# Editing an antibody Fv against a MoaD/ThiS family protein

The target is a MoaD/ThiS family protein from Gammaproteobacteria.

Target sequence: MNDLSAASETREVGINLFGGFRQFRKESTLSVNMESTFTVADLRRKVAGVFADDQEALSLLKASAFATDTRVLDETETVPTDVALALLPPVCGG

Starting Fv, numbered sequentially along each chain: VH: EVQLVESGGGVVQPGRSLRLSCAASEFSKGYLFSHWVRQAPGKGLEWVALIFRDGSIKYYADSVKGRFTISRDNSKNTLYLQMNSLRAEDTAVYYCARDRFIKNGPPNGMDVWGQGTTVTVSS VL: EIVMTQSPAFMSATPGDKVNISCKASQDIVDVINWYQQKPGEAAIFIIQEADILHPGISPRFSGSGYGTDFTLTINNIESEDAAYYFCLQVFDYLLTFGGGTKVEIK

Backbone model:
Amino acid sequence: MNDLSAASETREVGINLFGGFRQFRKESTLSVNMESTFTVADLRRKVAGVFADDQEALSLLKASAFATDTRVLDETETVPTDVALALLPPVCGG
Amino acid sequence: EVQLVESGGGVVQPGRSLRLSCAASEFSKGYLFSHWVRQAPGKGLEWVALIFRDGSIKYYADSVKGRFTISRDNSKNTLYLQMNSLRAEDTAVYYCARDRFIKNGPPNGMDVWGQGTTVTVSS
Amino acid sequence: EIVMTQSPAFMSATPGDKVNISCKASQDIVDVINWYQQKPGEAAIFIIQEADILHPGISPRFSGSGYGTDFTLTINNIESEDAAYYFCLQVFDYLLTFGGGTKVEIK
């Protein structure tokens, strides 16, 4: 009954939404709870859960990159902790 | 507060090249994109190009695509615009600008602007 | 390309007036529009973020509103130092576009 360790193992992760993602969310940022260590692929799956009812958003997410303020992140790499994150869609078709 | 200072402007003949520089007063600030924007005499503003901080993403306005190249040197904290095949319609004041990117804050475009450098293309 | 249509191109105001400047986007851009002030011979300064968020250090006489395609910058109790060009910028798409600008003169 006294297992409190699991609650301390997650962190809130904020993601700044760019471009077309603003069509699907009123706010410019999205927050999700993640394990202390996770990959970009893990983060993408979590964000996909937030957009689960919106096929247009899921398609955009699939085509989009996650980045810090210094670089675009690879799908398999561990996301750096305590950094600002951006979700960068591709350029909208002309 | 970061300050941006452009240089490299001048008077050149059509067809020639110029390279603009934009030096930032501080290293490694919270931003994602650097931009070039221009304003022709008596006209409104025109966005020219952007570059992501690691150089992996670049976009250009159609009016300059193929002639201008944006680049950066992070070791010198400097943004560049290589302008080739200059035309009279490229005459403008050129500004560099940065967005602001704050952890869990809204992204904003073109938060900090330089004072501009003047390019005049005339025969 | 997202076209930003700004109006009026020019207006003259008397100190104390309330002034409204309009930008209309060619497509839905949600609230992803910024407003700037540019005085002659100077770089533009940021005044309104995301349609309605006042930038730090900017007079609360400035405000913004709108959503979707229709946006307004409002200047309350206009003062002589507010004489400037004002323009909007959509930052919804990476191919950024500006409105044509509004020259505001104070009598």

All structures and effects on binding described here are computed, not measured.

## Heavy-chain loops and the interface margins

The first step combines heavy-chain Leu32Ile with light-chain Val91Asp. The leucine touches target Phe18 and Asp69, while the valine has no lasting contact. The result is a predicted gain, and both edits are kept. The isoleucine touches only Phe18, which heavy-chain Phe33 now also meets. Since the new aspartate makes no stable contact, repacking around Phe18 is a possible cause.

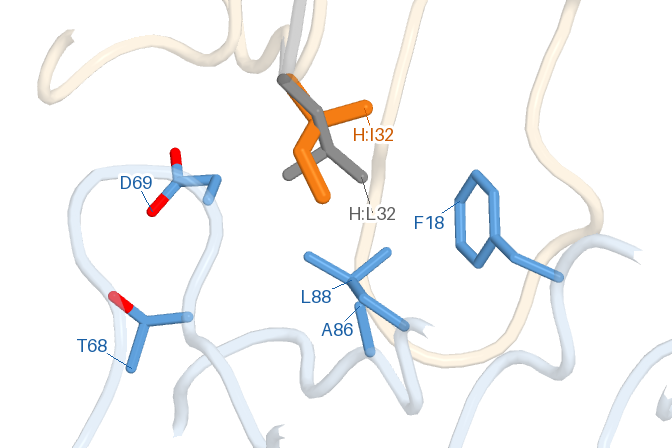
Heavy-chain Leu32Ile, with the old side chain gray, the new one orange, and target residues including Phe18 and Asp69 blue. Only one of the repeated predictions is pictured each time, with dashes for its possible hydrogen bonds; only those that persist from model to model count as bonds in the text.

Heavy-chain Phe52Met/Lys103Leu replaces a ring lying against target Ala67, Thr70, Arg71, Val72 and Leu88, and a lysine that salt-bridges target Asp82 beside Val83 and Ala84. The pair is predicted to stabilize the complex and is carried forward. Methionine retains Arg71, Val72 and Leu88, leucine rests on Asp82 and Val83, and heavy-chain Asp54 gains a backbone hydrogen bond with Thr70. The flexible methionine may let its loop settle, and the salt bridge appears dispensable.

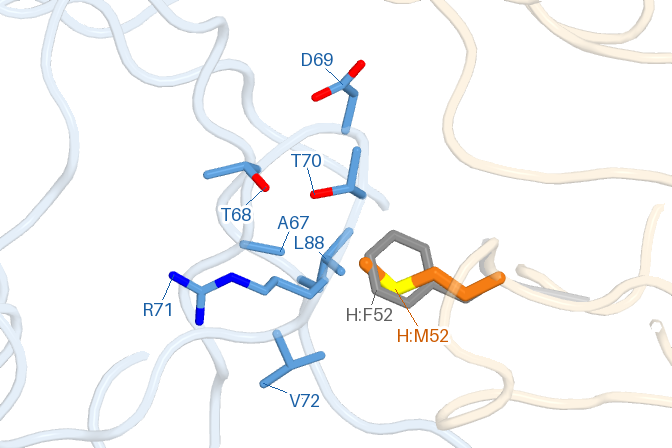
Heavy-chain Phe52Met with target Thr70, Arg71, Val72 and Leu88.

In heavy-chain Phe33His/Tyr59Asn, the original phenylalanine contacts target Phe18 and Leu88, and the tyrosine covers target Val91 and hydrogen-bonds to its backbone. A large predicted loss follows, so the edits are dropped. Histidine gives up Leu88, and asparagine touches Val91 without the bond. Smaller, more polar groups probably suit these hydrophobic surfaces poorly.

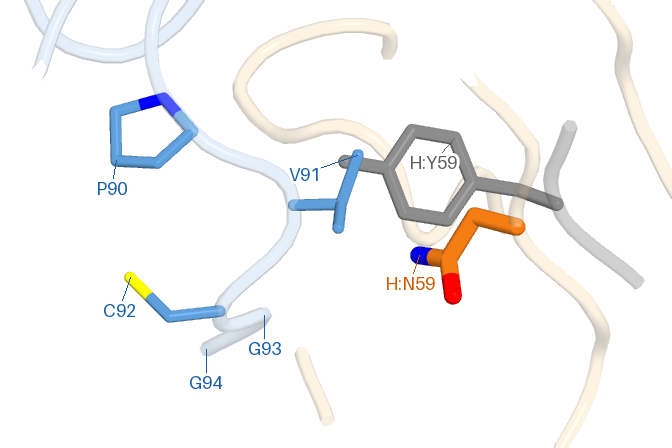
Heavy-chain Tyr59Asn with target Pro90, Val91 and Cys92.

Heavy-chain Arg53Ser and light-chain Glu50Leu replace the salt-bridge partners of target Asp69 and Arg22, respectively. They are predicted to destabilize the complex and are discarded. Serine hydrogen-bonds to the target backbone at Asp69 and Thr70, while leucine only grazes Arg22. These contacts apparently cannot make up for the missing charge pairs.

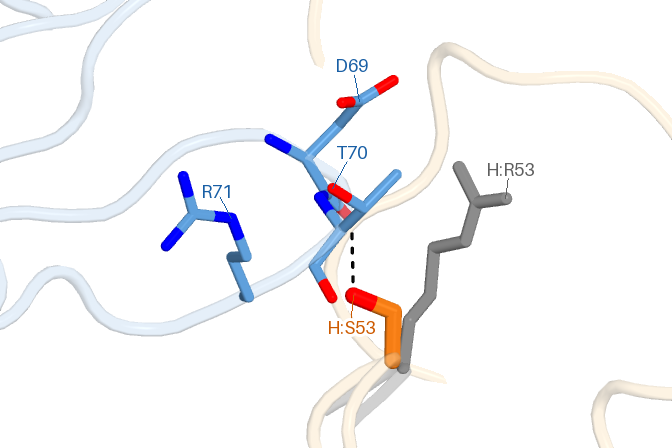
Heavy-chain Arg53Ser with target Asp69, Thr70 and Arg71.

Heavy-chain Lys29Pro/Gly105Gln alters a lysine with no regular partner and a glycine that brushes target Asn16. Predicted binding is essentially unchanged, and the best design so far stands. Proline skims target Asp69 and glutamine finds no lasting contact, which suggests that both positions are peripheral.

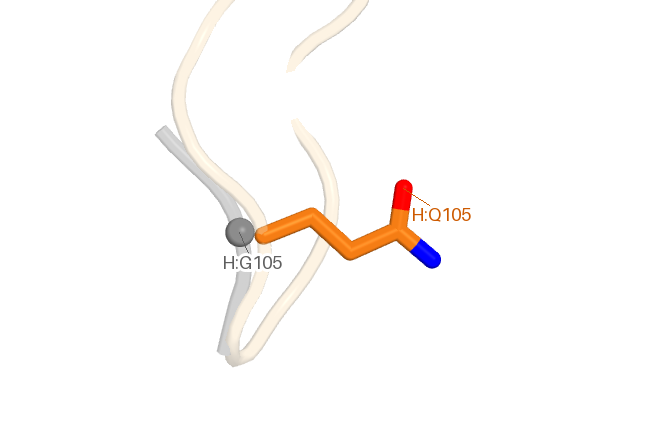
Heavy-chain Gly105Gln, with no target residue near enough to draw.

## The flanks at target Arg22 and Val91

Light-chain Asp31Phe/Tyr94Ser exchanges an aspartate paired with target Arg22 and a tyrosine that lies on target Pro89 and Val91, hydrogen-bonding to the Pro89 backbone. The predicted loss is large, and neither edit is retained. Phenylalanine leans on target Arg22 and Lys26, but serine disengages. Losing polar anchors on both flanks probably outweighs the new packing.

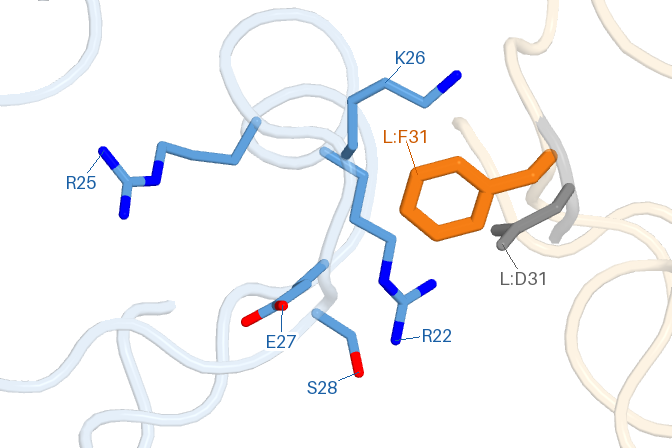
Light-chain Asp31Phe with target Arg22 and Lys26.

The next step, heavy-chain Gly30Ser/Tyr59Leu, changes a glycine just touching target Asp69 and the tyrosine bonded to target Val91. It gives a predicted loss and is set aside. Serine adds a hydrogen bond to Asp69, whereas leucine, like asparagine earlier, contacts Val91 without bonding to its backbone. Hydrophobicity alone may not substitute for tyrosine's ring and hydroxyl.

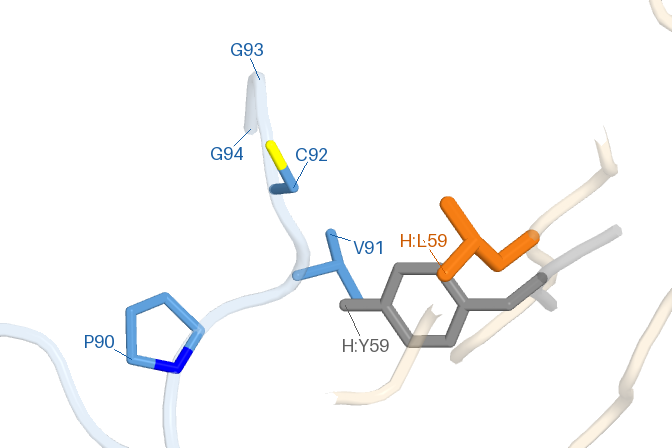
Heavy-chain Tyr59Leu with target Pro90, Val91 and Cys92.

## The surface around target Phe18 and Asp69

Heavy-chain Tyr31Phe/Phe33Val involves a tyrosine at the fringe of target Asp69 and the ring on target Phe18 and Leu88. This pair is predicted to destabilize the complex severely and is not kept. No reliable pose emerges, so contacts cannot explain the result, although valine might leave a cavity.

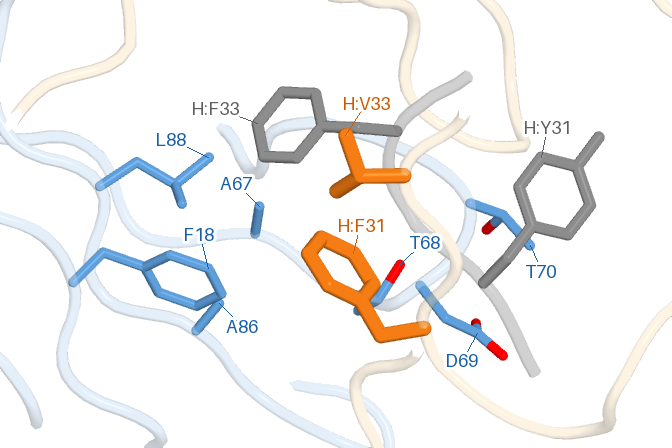
Heavy-chain Tyr31Phe/Phe33Val with target Phe18, Asp69 and Leu88.

Heavy-chain Ile32Ser/Asp54Tyr replaces an isoleucine against target Asp69 and an aspartate that lies along target Thr70 and Arg71, bonding to the backbone at Thr70 and Val72. A large predicted loss rules it out. The binding geometry is too uncertain to interpret, but a bulky tyrosine could plausibly disrupt that close backbone pairing.

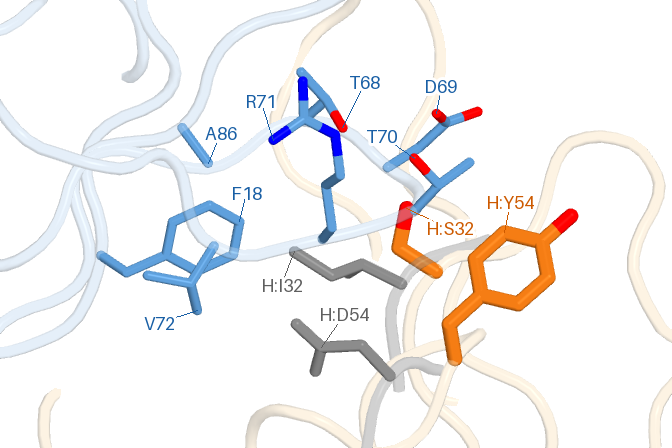
Heavy-chain Ile32Ser/Asp54Tyr with target Asp69, Thr70, Arg71 and Val72.

With heavy-chain Phe33Trp/Pro107Leu, the ring on target Phe18 and Leu88 changes alongside a proline touching target Asn16 and Phe18. The outcome is a predicted loss, leaving the best design so far in place. Tryptophan holds only Leu88, and leucine scarcely reaches target Asn16 and Ser28. Poorer coverage of Phe18 may contribute.

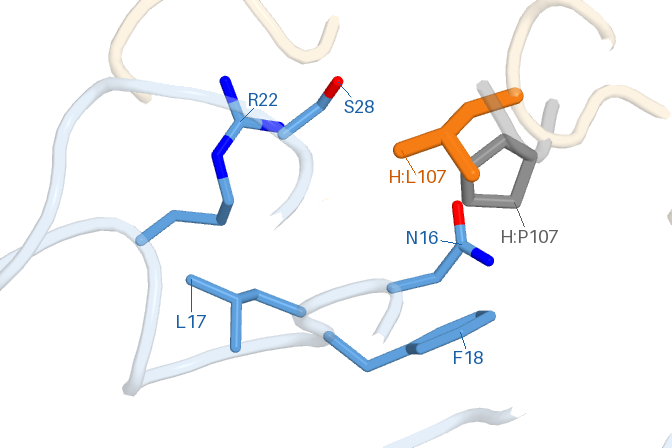
Heavy-chain Pro107Leu with target Asn16, Phe18 and Ser28.

Heavy-chain Phe33Ile/Arg53Asn changes the same ring and the arginine that pairs with target Asp69 and touches Thr70. The complex is predicted to be much less stable, and the edits are dropped. Isoleucine makes no persistent contact, and asparagine bonds to the Asp69 backbone in place of the salt bridge. Both are probably too short to do their predecessors' work, and asparagine also lacks the charge.

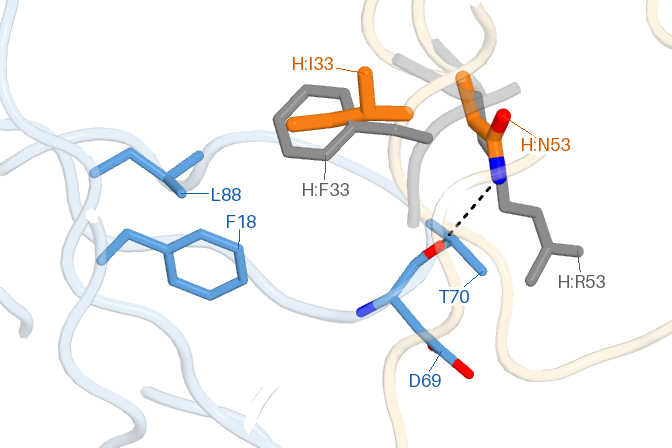
Heavy-chain Phe33Ile/Arg53Asn with target Phe18, Asp69, Thr70 and Leu88.

## The target's Gly19–Gln23 segment and the heavy-chain contact patches

Heavy-chain Asp54Gln and light-chain Phe92Arg replace the aspartate bonded to target Thr70 and Val72 and a ring resting on target Gly19 and Gly20. This step brings a large predicted loss and is discarded. Without a dependable pose the cause stays open, though the backbone exposed at glycines may favor a flat ring over a charged chain.

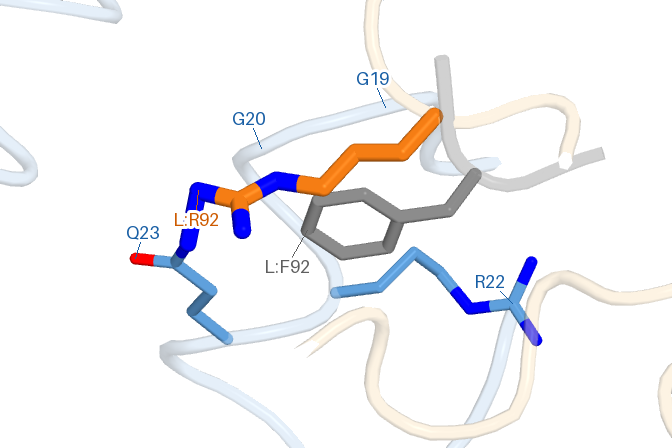
Light-chain Phe92Arg with target Gly19, Gly20, Arg22 and Gln23.

Heavy-chain Gly105Leu and light-chain Val32Leu enlarge a glycine brushing target Asn16 and a valine against target Arg22. Together they are predicted to stabilize the complex, and they join the best design so far. Light-chain Leu32 spans target Gly19 and Arg22, while heavy-chain Leu105 remains marginal. Heavy-chain Ile57 also meets target Val72, and light-chain Phe92 reaches target Gln23. Fuller light-chain packing is a likely explanation, though neither edit is tested alone.

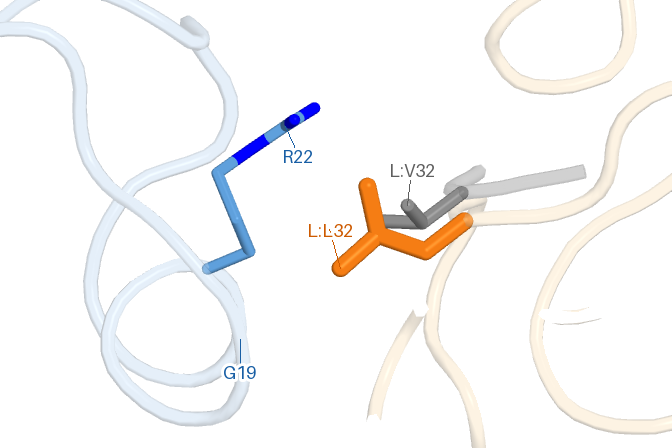
Light-chain Val32Leu with target Gly19 and Arg22.

Heavy-chain Phe101Thr/Leu103Trp alters a ring surrounded by target Asn16, Phe18, Asp69 and Ala84 through Ala86, and a leucine along target Asp82 through Ala84. A predicted loss results, and the pair is not adopted. Threonine loses all steady contact, and tryptophan keeps Val83 and Ala84. New contacts from heavy-chain Ile102 to Asn16 and Phe18 seem insufficient to replace the ring.

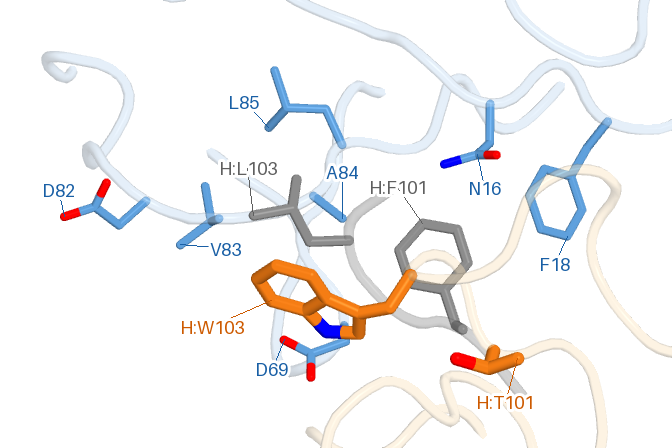
Heavy-chain Phe101Thr/Leu103Trp with target Asn16, Phe18, Val83 and Ala84.

Heavy-chain Ile57Leu and light-chain Leu32Arg change the isoleucine on target Val72 and the leucine on target Gly19 and Arg22. They are predicted to destabilize the complex and are left behind. Heavy-chain Leu57 shifts to target Leu88. The new arginine sits against Arg22, which loses its salt bridge to light-chain Asp31, suggesting crowding and repulsion between like charges.

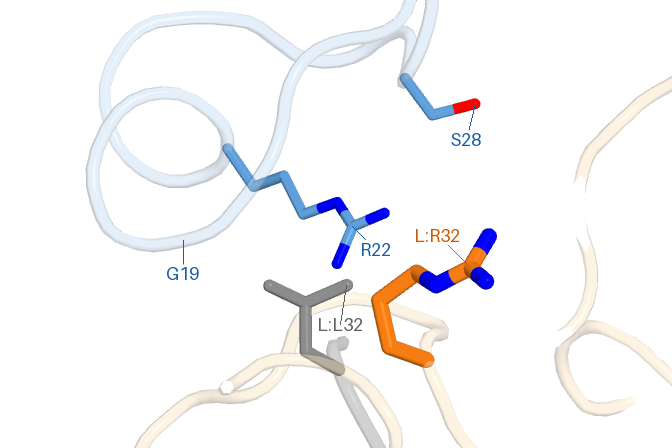
Light-chain Leu32Arg with target Gly19, Arg22 and Ser28.

Light-chain Asp31Trp/Glu50Asp edits both salt-bridge partners of target Arg22. The step yields a predicted loss and is not retained. The shorter acid keeps its bridge, and tryptophan spreads over target Arg22, Gln23, Arg25 and Lys26, but light-chain Leu32 leaves target Gly19. As with phenylalanine, aromatic packing seems a poor exchange for the charge of light-chain Asp31.

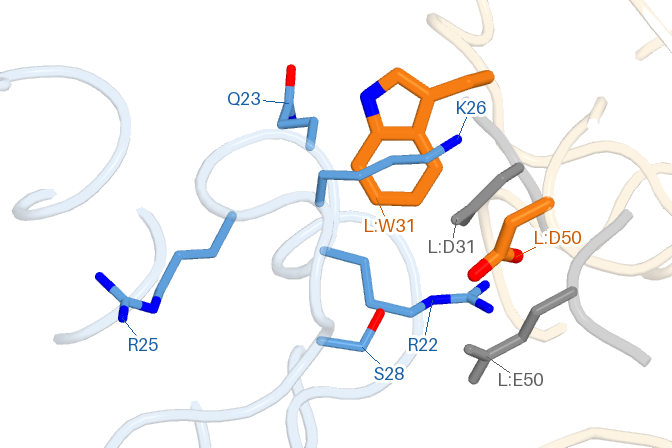
Light-chain Asp31Trp/Glu50Asp with target Arg22, Gln23, Arg25 and Lys26.

Heavy-chain Arg53Asp/Leu103Ile replaces the arginine paired with target Asp69 and the leucine along target Asp82 through Ala84. The predicted loss is large, and the edits are discarded. Isoleucine preserves the leucine's contacts, while the new aspartate touches target Thr70 without a salt bridge. Charge reversal near Asp69 is therefore the likelier cause.

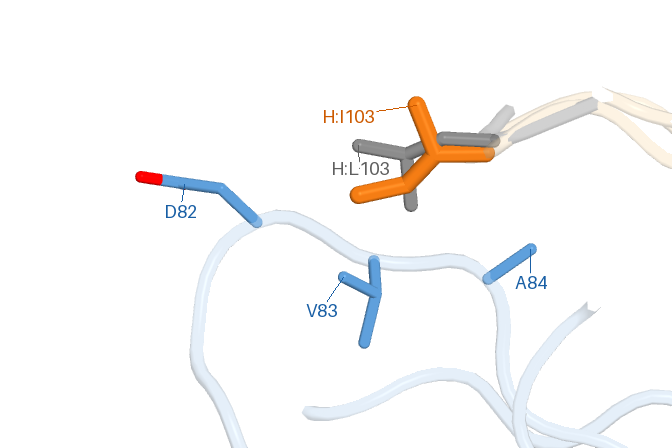
Heavy-chain Leu103Ile with target Asp82, Val83 and Ala84.

## The interface as a whole

The best design overall carries heavy-chain Leu32Ile/Phe52Met/Lys103Leu/Gly105Leu and light-chain Val32Leu/Val91Asp. It shows a large predicted gain over the start, with a confidently modelled interface.

Final Fv: VH: EVQLVESGGGVVQPGRSLRLSCAASEFSKGYIFSHWVRQAPGKGLEWVALIMRDGSIKYYADSVKGRFTISRDNSKNTLYLQMNSLRAEDTAVYYCARDRFILNLPPNGMDVWGQGTTVTVSS VL: EIVMTQSPAFMSATPGDKVNISCKASQDIVDLINWYQQKPGEAAIFIIQEADILHPGISPRFSGSGYGTDFTLTINNIESEDAAYYFCLQDFDYLLTFGGGTKVEIK

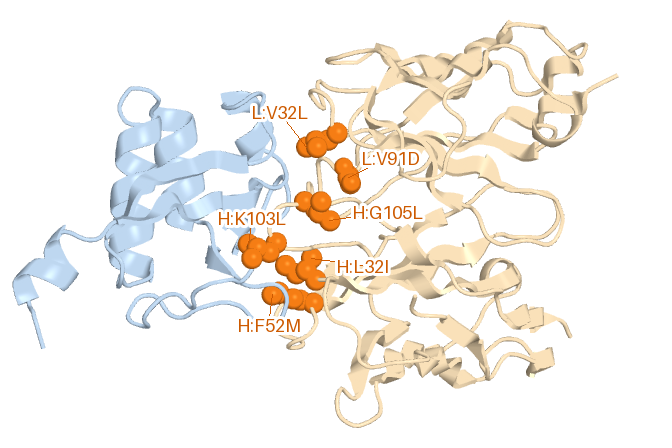
The final complex, with the target pale blue, the binder pale orange and side chains that differ from the start as orange spheres.

Because every step pairs edits, preferences at single positions are inferences. The predictions favor a hydrophobic center, with heavy-chain Phe33 on target Leu88 and heavy-chain Phe101 between target Phe18 and Ala86. Around it they favor rings: heavy-chain Tyr59 and light-chain Tyr94 along target Pro89 through Val91, and light-chain Phe92 over target Gly19 and Gly20. Medium-sized nonpolar side chains suit heavy-chain positions 52 and 103 and light-chain position 32.

The favored polar anchors are heavy-chain Arg53 opposite target Asp69, light-chain Asp31 and Glu50 around target Arg22, and a compact heavy-chain Asp54 against the target backbone at Thr70 and Val72. The predictions argue against shrinking the contacting rings, trading these anchors for bulk, or placing a like charge beside target Arg22 or Asp69.